A tyrosine on a helix of the target, a DUF3850 domain-containing protein from an unclassified Cornellvirus, lay between the heavy and light chains of an antibody Fv. Structures and outcomes alike were computed, with each mutation's effect inferred from a predicted interface rather than measured. Numbering is sequential along each chain.

Target: MQMTRELKIYPEYFYGVVTGVKKAELRRTDDRTFNTGDLLVLHECTDGKYTGQQIAARITDVSDVTQFVGKPMALLSFELCD

Starting design: VH: EVKLVESGGGLVKPGGSLKLSCAASGFTFSSYWISWVRQTPEKRLEWVATIFKYGNITYSLDSVKGRFTFFRDNARNTLYLQMSSLRSEDTAMYFCSRGKEGLILDYWGQGTLVTVSS VL: DVLMTQTPLSLPVGLGDQASISCRSSQSLRYNKGNNRLEWYLQKPGQSPKLLIYKASNRASGVPDRFSGSGSGTDFTLKISRVEAEDLGVYYCFQTLHPQPTFGGGTKLEIK

The predicted pose of the binder on its target:
């Protein structure tokens, strides 16, 4: 079953995603699970306030990086939805 | 052939308003990001805004936020720039440009001149 | 904001000479290997700017191979191997990795 994940992202990283330069995100996994095929909705947010801009992306790969970072974490690769 | 034509420039007093248009033809307008770039009398180029094809996302120069509003009409193949509270430093030739792979500005219009003077 | 510094401001050349134009940024423009977000534009007298080089080293369609771009990180160079009269005008570098995207101040290529 496909899940939708709502995530906050700082404006400088949101810019990278929208421009197609940034194609991956590091996210903690201690309170949630990410799967290939899930929909990410990235909300541009700074200082606890949403800017009102958002973008949708499809997870194409999930790599568990816990052993490299030392805490529950995954590298989420994604492609933008049209 | 790819073509971008700016219009709506003119002379306006400080504090005034002006609406620019960028009419596009020769390509699938909805598939490209479109930017406004201005050239000052000193020949400096300044990026003003990009209107992304995704979800009506817009980025703009901080000094124009709250004064300039950007509209993208894909049905009419036209980008609009509504300027208000104009200042002398807004005096420039305003170009619209098509973005290849985002912000790689591969085609530019001929520009429309905006002069803000008492 | 990222500061883009071009040198020289003016470059007088003879036709057939080699020309070299520098662009330095206050922050790295490298996202990863082969992905430096730096463009070069030429504005000929009385014309709109035209794309020459994208991603530091790739020539745009229709640009002669006498134009080459190089560099990575903060230091970038545009070279013209044999200057022709049609190459005269003002050259601008442009960074798009960091908001707000910024142009360099320009380098005027002119006949000496």
């Amino acid at each position: 079953m496909q899940m939708t994940r709502e995530l906050k992202i700082y404006p400088e990283y949101f810019y990278g995603v929208v421009t197609g330069v940034k194609k991956a995100e590091l996210r903690r996994t201690d309170d949630r699970t990410f799967n290939t095929g899930d929909l990410l909705v990235l909300h541009e947010c700074t200082d606890g306030k949403y800017t009102g801009q958002q973008i949708a992306a499809r997870i194409t790969d999930v790599s568990d990086v816990t052993q490299f970072v030392g805490k529950p974490m995954a590298l989420l690769s994604f492609e933008l939805c049209d | 052939e790819v073509k971008l034509v700016e219009s709506g420039g003119g002379l306006v007093k400080p504090g005034g308003s002006l609406k620019l248009s960028c009419a596009a033809s020769g390509f699938t307008f909805s598939s490209y990001w479109i930017s406004w770039v201005r050239q000052t009398p000193e020949k400096r180029l300044e990026w003003v805004a990009t209107i992304f094809k995704y979800g009506n996302i817009t980025y703009s120069l901080d000094s124009v936020k709250g004064r300039f509003t950007f509209f993208r009409d894909n049905a009419r193949n036209t980008l609009y720039l509504q300027m208000s509270s104009l200042r002398s430093e807004d005096t420039a030739m305003y170009f619209c440009s098509r973005g290849k792979e985002g912000l790689i500005l591969d085609y530019w219009g001929q520009g429309t001149l905006v002069t803000v003077s008492s | 904001d990222v500061l883009m510094t071009q040198t020289p401001l003016s470059l007088p050349v003879g036709l057939g000479d080699q020309a070299s134009i520098s662009c330095r940024s206050s922050q790295s423009l490298r996202y990863n290997k082969g992905n430096n977000r730096l463009e070069w534009y030429l504005q000929k007298p009385g014309q709109s700017p035209k794309l020459l080089i994208y991603k530091a080293s790739n020539r745009a369609s229709g640009v002669p191979d006498r134009f080459s771009g190089s560099g990575s990180g903060t230091d970038f160079t545009l070279k013209i191997s044999r200057v022709e009269a049609e190459d005269l005008g003002v050259y601008y570098c442009f960074q798009t990795l960091h908001p707000q995207p910024t142009f360099g101040g320009g380098t005027k290529l002119e006949i000496k």

That tyrosine, target Tyr15, met heavy Tyr59 and Leu103 and light Thr96 and Pro99. Heavy CDR-H2 covered the target's Phe14, Val18, Thr19, Ile55 and Leu80, while light CDR-L1 lay against its Val21 and Lys22.

Relative to the starting design, proline in place of heavy Gly55 and tyrosine in place of light Arg37 made the predicted interaction stronger. Heavy position 55, in CDR-H2, had no consistent target contact either way. Light Tyr37, like the arginine, rested on target Val21, whose nonpolar side chain may suit a ring better than a charge. Neither mutation was tested alone, and both were carried forward.

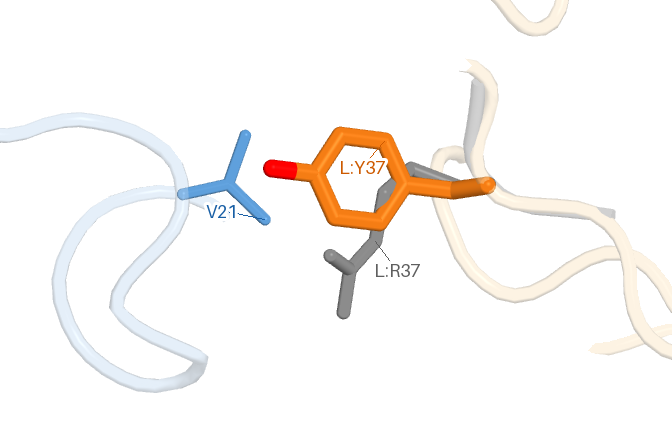
Tyrosine in place of light Arg37 near target Val21, with the old side chain gray, the new one orange and the target blue. Only one of the repeated predictions is pictured each time, with dashes for its possible hydrogen bonds; the description keeps to bonds found in a majority of the models.

With phenylalanine in place of heavy Ile104, in CDR-H3, predicted binding improved. The isoleucine had no lasting target contact, whereas the ring grazed target Tyr15 and Thr19. Heavy Glu101 also gained contact with target Gly20 and a salt bridge to Lys23, although heavy Trp33 left target Val18. The benefit may therefore have come from repositioning the loop. This variant became the current lead.

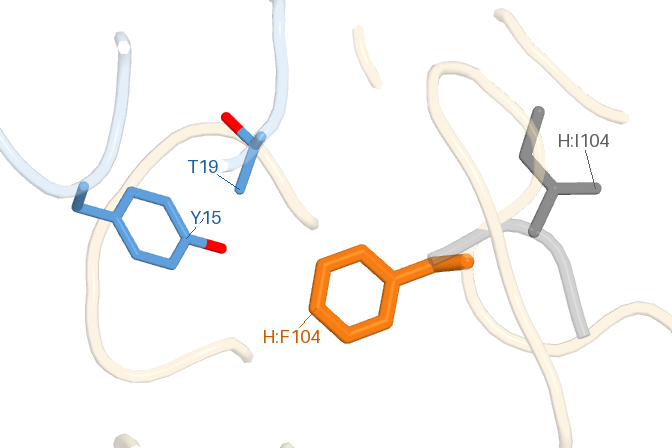
Phenylalanine in place of heavy Ile104, with target Tyr15 and Thr19.

For phenylalanine in place of heavy Tyr54, valine in place of heavy Thr58 and arginine in place of light Pro101, the predicted change in binding was a decrease. Heavy Phe54 still touched target Ile55 and Leu80, along with Val18, but heavy position 58 lost its backbone hydrogen bond to target Gln53. In CDR-L3, light Arg101 hydrogen-bonded to target Tyr15, while heavy Tyr59 lost its bond to that residue's backbone. The arginine may have disturbed an already occupied spot. All were discarded.

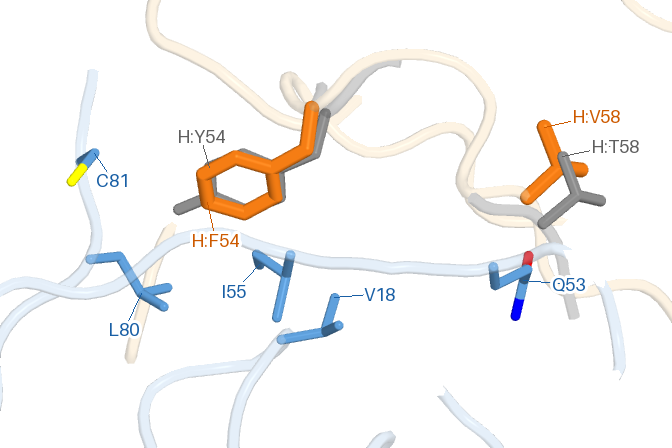
Phenylalanine and valine in place of heavy Tyr54 and Thr58, with target Val18, Gln53, Ile55 and Leu80.

Once lysine stood in place of heavy Phe104 and leucine in place of light Pro99, the modelled interaction remained about the same. The lysine gave up the ring's faint contacts, and the leucine stayed against target Tyr15. A new backbone hydrogen bond between heavy Gly102 and target Thr19 may have compensated. Neither mutation was kept.

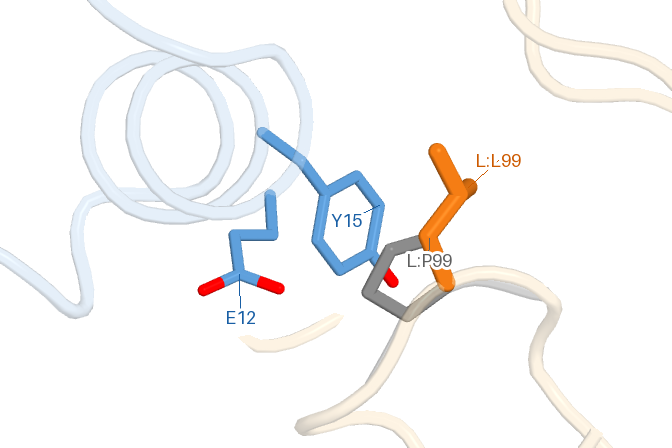
Leucine in place of light Pro99, with target Glu12 and Tyr15.

Relative to the current lead, proline in place of light Gln100 made the predicted interaction neither stronger nor weaker. Neither residue engaged the target consistently from this CDR-L3 position, and the glutamine stayed.

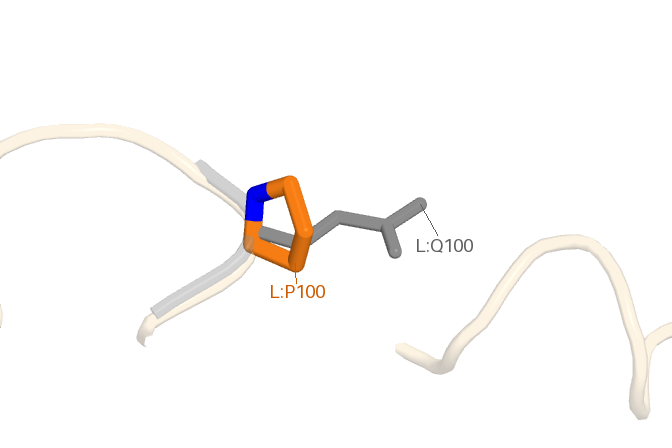
Proline in place of light Gln100, with no target residue close enough to show.

With leucine in place of heavy Ile57 and phenylalanine in place of heavy Tyr59, predicted binding was essentially unchanged. The leucine kept target Phe14, Val18 and Ile55 and added Gln53. Lacking a hydroxyl, heavy Phe59 lost the hydrogen bonds to target Glu44 and the Tyr15 backbone, but lay against Phe14, Tyr15 and Val18. Light Pro101 also closed on target Tyr15. Nonpolar contact may have offset the lost bonds. The pair was not adopted.

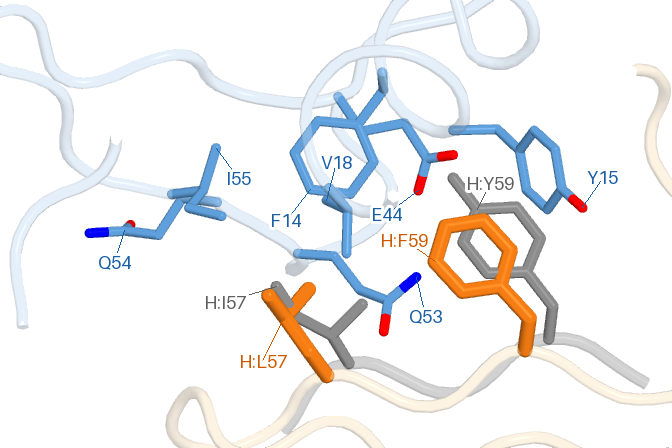
Leucine and phenylalanine in place of heavy Ile57 and Tyr59, with target Phe14, Tyr15, Val18, Glu44 and Ile55.

For glycine in place of heavy Asn56, phenylalanine in place of heavy Leu105 and isoleucine in place of light Pro99, the predicted change was an increase in binding. Heavy position 56 still only brushed target Gln53, and heavy 105 remained without a regular contact. Light Ile99 extended the proline's contact with target Tyr15 to Pro11 and Glu12. The wider coverage may have helped, as may indirect effects on loop shape. All three entered the current lead.

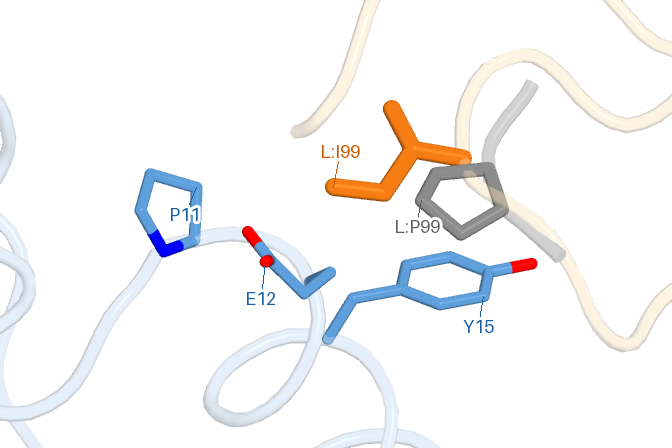
Isoleucine in place of light Pro99, with target Pro11, Glu12 and Tyr15.

Once leucine stood in place of heavy Phe52, aspartate in place of heavy Glu101 and tryptophan in place of light Tyr37, the modelled interaction was undermined. The leucine held target Val18 but lost Thr19. The shorter aspartate lost target Gly20 and the Lys23 salt bridge, only skimming Thr19, while the tryptophan stayed on Val21. Neighbouring contacts shifted both ways. Reduced reach at the two heavy positions was a plausible cause, and the set was dropped.

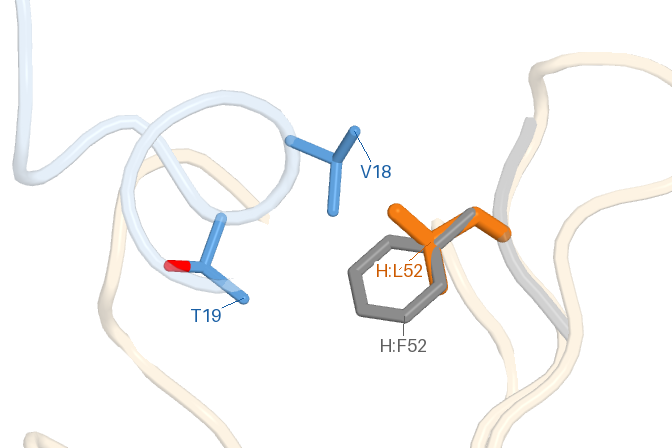
Leucine in place of heavy Phe52, with target Val18 and Thr19.

Relative to the current lead, lysine in place of heavy Tyr54, valine in place of heavy Glu101 and methionine in place of light Tyr37 made the predicted interaction weaker. The lysine abandoned target Val18, Ile55 and Leu80, a hydrophobic patch ill suited to a charge. The valine touched target Gly20 but could not pair with Lys23, and the methionine retained Val21. Either loss could have contributed, and none of the mutations was kept.

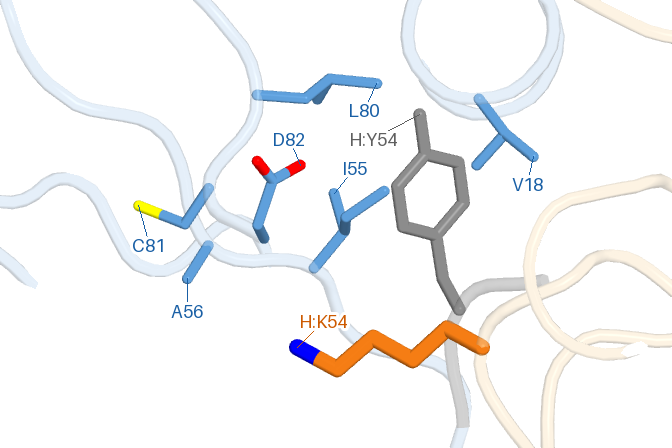
Lysine in place of heavy Tyr54, with target Val18, Ile55 and Leu80.

With valine in place of heavy Phe52, leucine in place of heavy Ile57 and asparagine in place of heavy Tyr59, predicted binding deteriorated sharply. The valine lost target Thr19, and the leucine exchanged Phe14 for Gln53. The asparagine touched target Tyr15 but made neither of the tyrosine's hydrogen bonds, and heavy Tyr54 slipped off target Val18. Since heavy Leu57 had been tolerated earlier, removing the two rings was the likelier cause. The variant was rejected.

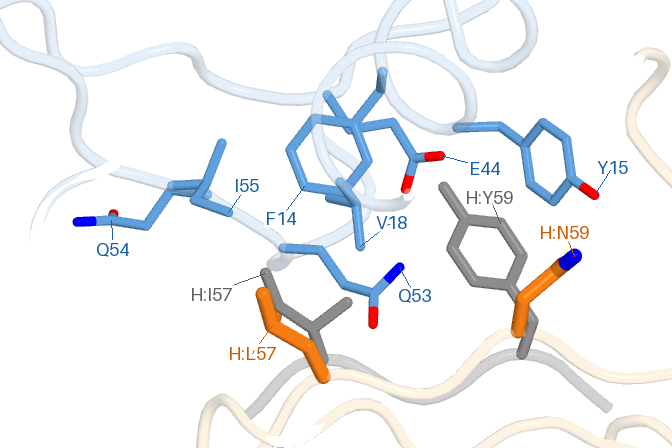
Leucine and asparagine in place of heavy Ile57 and Tyr59, with target Phe14, Tyr15, Val18, Glu44 and Gln53.

For tyrosine in place of heavy Gly56 and phenylalanine in place of light Pro101, the predicted change was a large decrease in binding. The old residues had lightly touched target Gln53 and Tyr15, respectively, but neither ring found a stable contact. Hydrogen bonds to target Tyr15 moved from heavy Tyr59 and light Thr96 to the backbones of light Leu97 and Ile99, and heavy Tyr54 lost target Val18. The added bulk may have distorted the loops. Both mutations were discarded.

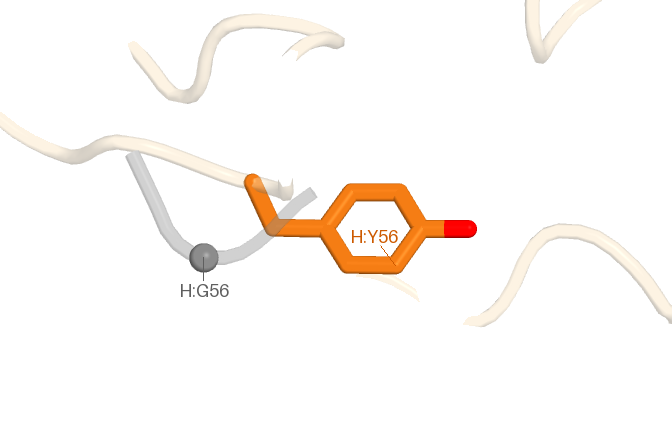
Tyrosine in place of heavy Gly56, with no target residue close enough to show.

Once methionine stood in place of light Ile99, the modelled interaction was preserved at about the current lead's level. The methionine kept target Tyr15 but lost Pro11 and Glu12, suggesting that those outer contacts mattered little. The isoleucine was retained.

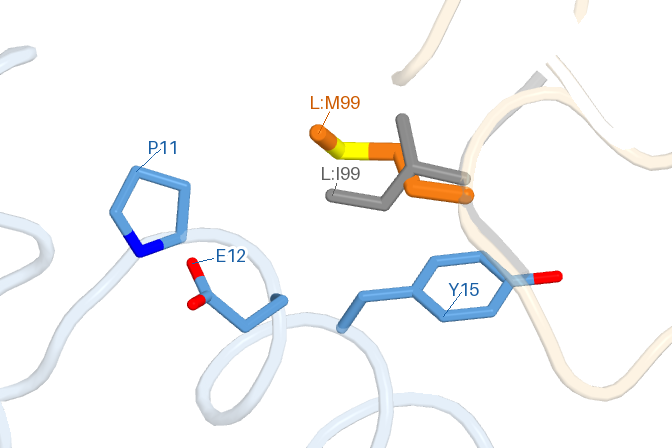
Methionine in place of light Ile99, with target Pro11, Glu12 and Tyr15.

Relative to the current lead, leucine in place of heavy Phe52, phenylalanine in place of heavy Tyr59 and valine in place of light Ile99 made the predicted interaction weaker. Heavy Leu52 again lost target Thr19, heavy Phe59 again traded hydrogen bonds for nonpolar contact, and light Val99 reached only target Tyr15. Heavy Tyr54 also left target Val18. Similar contact changes at heavy 59 and light 99 had been tolerated, casting suspicion on heavy 52. The set was dropped.

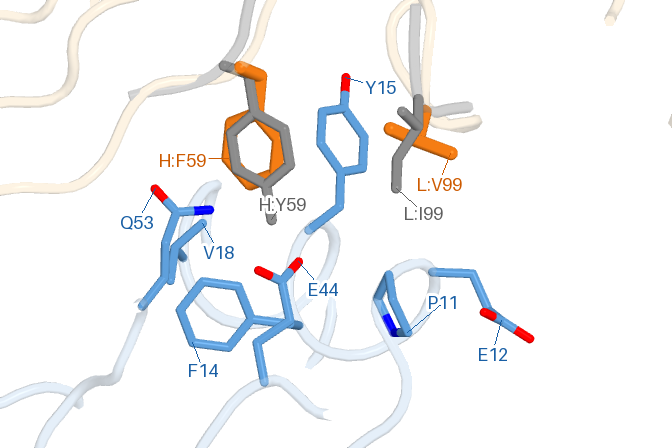
Phenylalanine in place of heavy Tyr59 and valine in place of light Ile99, with target Pro11, Phe14, Tyr15, Val18 and Glu44.

With valine in place of heavy Thr58 and leucine in place of light Pro101, predicted binding stayed about level. This time heavy Val58 kept the hydrogen bond to target Gln53, which used the backbone and so needed no threonine hydroxyl. The leucine, like the proline, only grazed target Tyr15, and light Ile99 lost target Pro11. Neither mutation was carried forward.

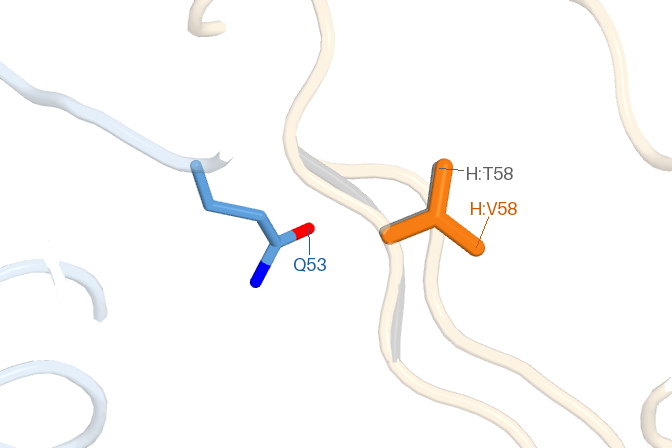
Valine in place of heavy Thr58, with target Gln53.

For asparagine in place of light Tyr31, the predicted change in binding was a decrease. The CDR-L1 tyrosine had covered target Val21 and Lys22, whereas the asparagine just brushed Val21. Light Ile99 also lost target Pro11. A small polar side chain apparently could not replace the ring's broad surface on this target loop, and the tyrosine stayed.

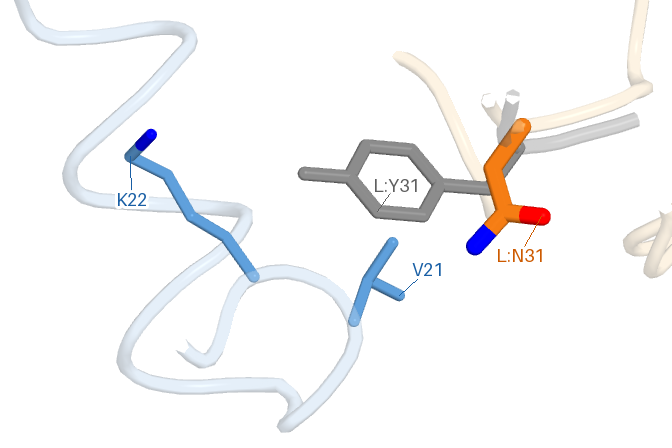
Asparagine in place of light Tyr31, with target Val21 and Lys22.

Once glutamine stood in place of light Arg30, the modelled interaction was largely preserved. Neither residue had a persistent target contact, and light Ile99 again lost target Pro11 without evident cost. The mutation was not adopted.

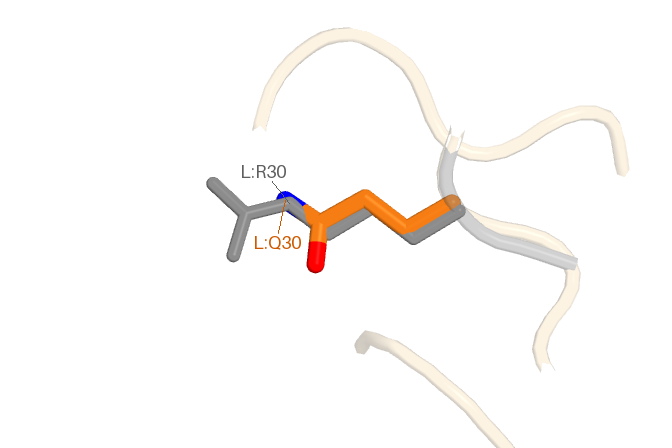
Glutamine in place of light Arg30, with no target residue close enough to show.

The best design came from the seventh step and carried heavy Pro55, Gly56, Phe104 and Phe105 with light Tyr37 and Ile99. Its interface was confidently modelled, and its predicted binding far surpassed that of the starting design.

Final design: VH: EVKLVESGGGLVKPGGSLKLSCAASGFTFSSYWISWVRQTPEKRLEWVATIFKYPGITYSLDSVKGRFTFFRDNARNTLYLQMSSLRSEDTAMYFCSRGKEGLFFDYWGQGTLVTVSS VL: DVLMTQTPLSLPVGLGDQASISCRSSQSLRYNKGNNYLEWYLQKPGQSPKLLIYKASNRASGVPDRFSGSGSGTDFTLKISRVEAEDLGVYYCFQTLHIQPTFGGGTKLEIK

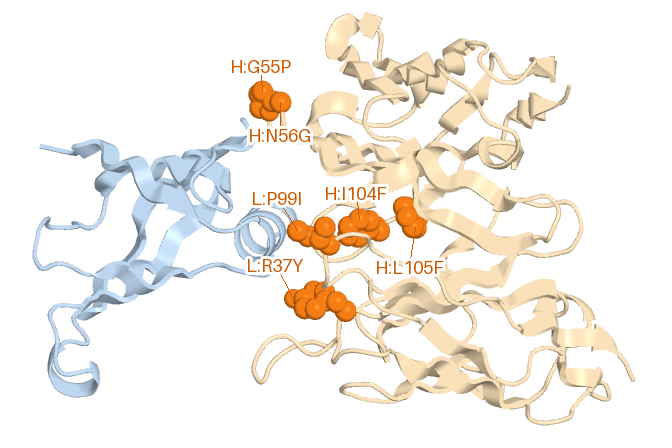
The final complex, with the target pale blue, the binder pale orange and side chains that differ from the start as orange spheres.

Overall, the predictions favored aromatic cover for the target's nonpolar surface: phenylalanine at heavy 52 over Val18 and Thr19, tyrosine at heavy 54 over Val18, Ile55 and Leu80, and tyrosine or phenylalanine at heavy 59 against Tyr15. Aliphatic side chains suited heavy 57, on target Phe14, Val18 and Ile55, and light 99, on target Tyr15. At the target's Gly20 to Lys23 loop, the favored design offered tyrosines at light 31 and 37 and a glutamate at heavy 101 long enough to reach Lys23. The predictions disfavored a small polar residue at light 31. Less certainly, because the mutations came in groups, they disfavored smaller side chains at heavy 52, 59 and 101, lysine at heavy 54, a ring at heavy 56, and arginine or phenylalanine at light 101.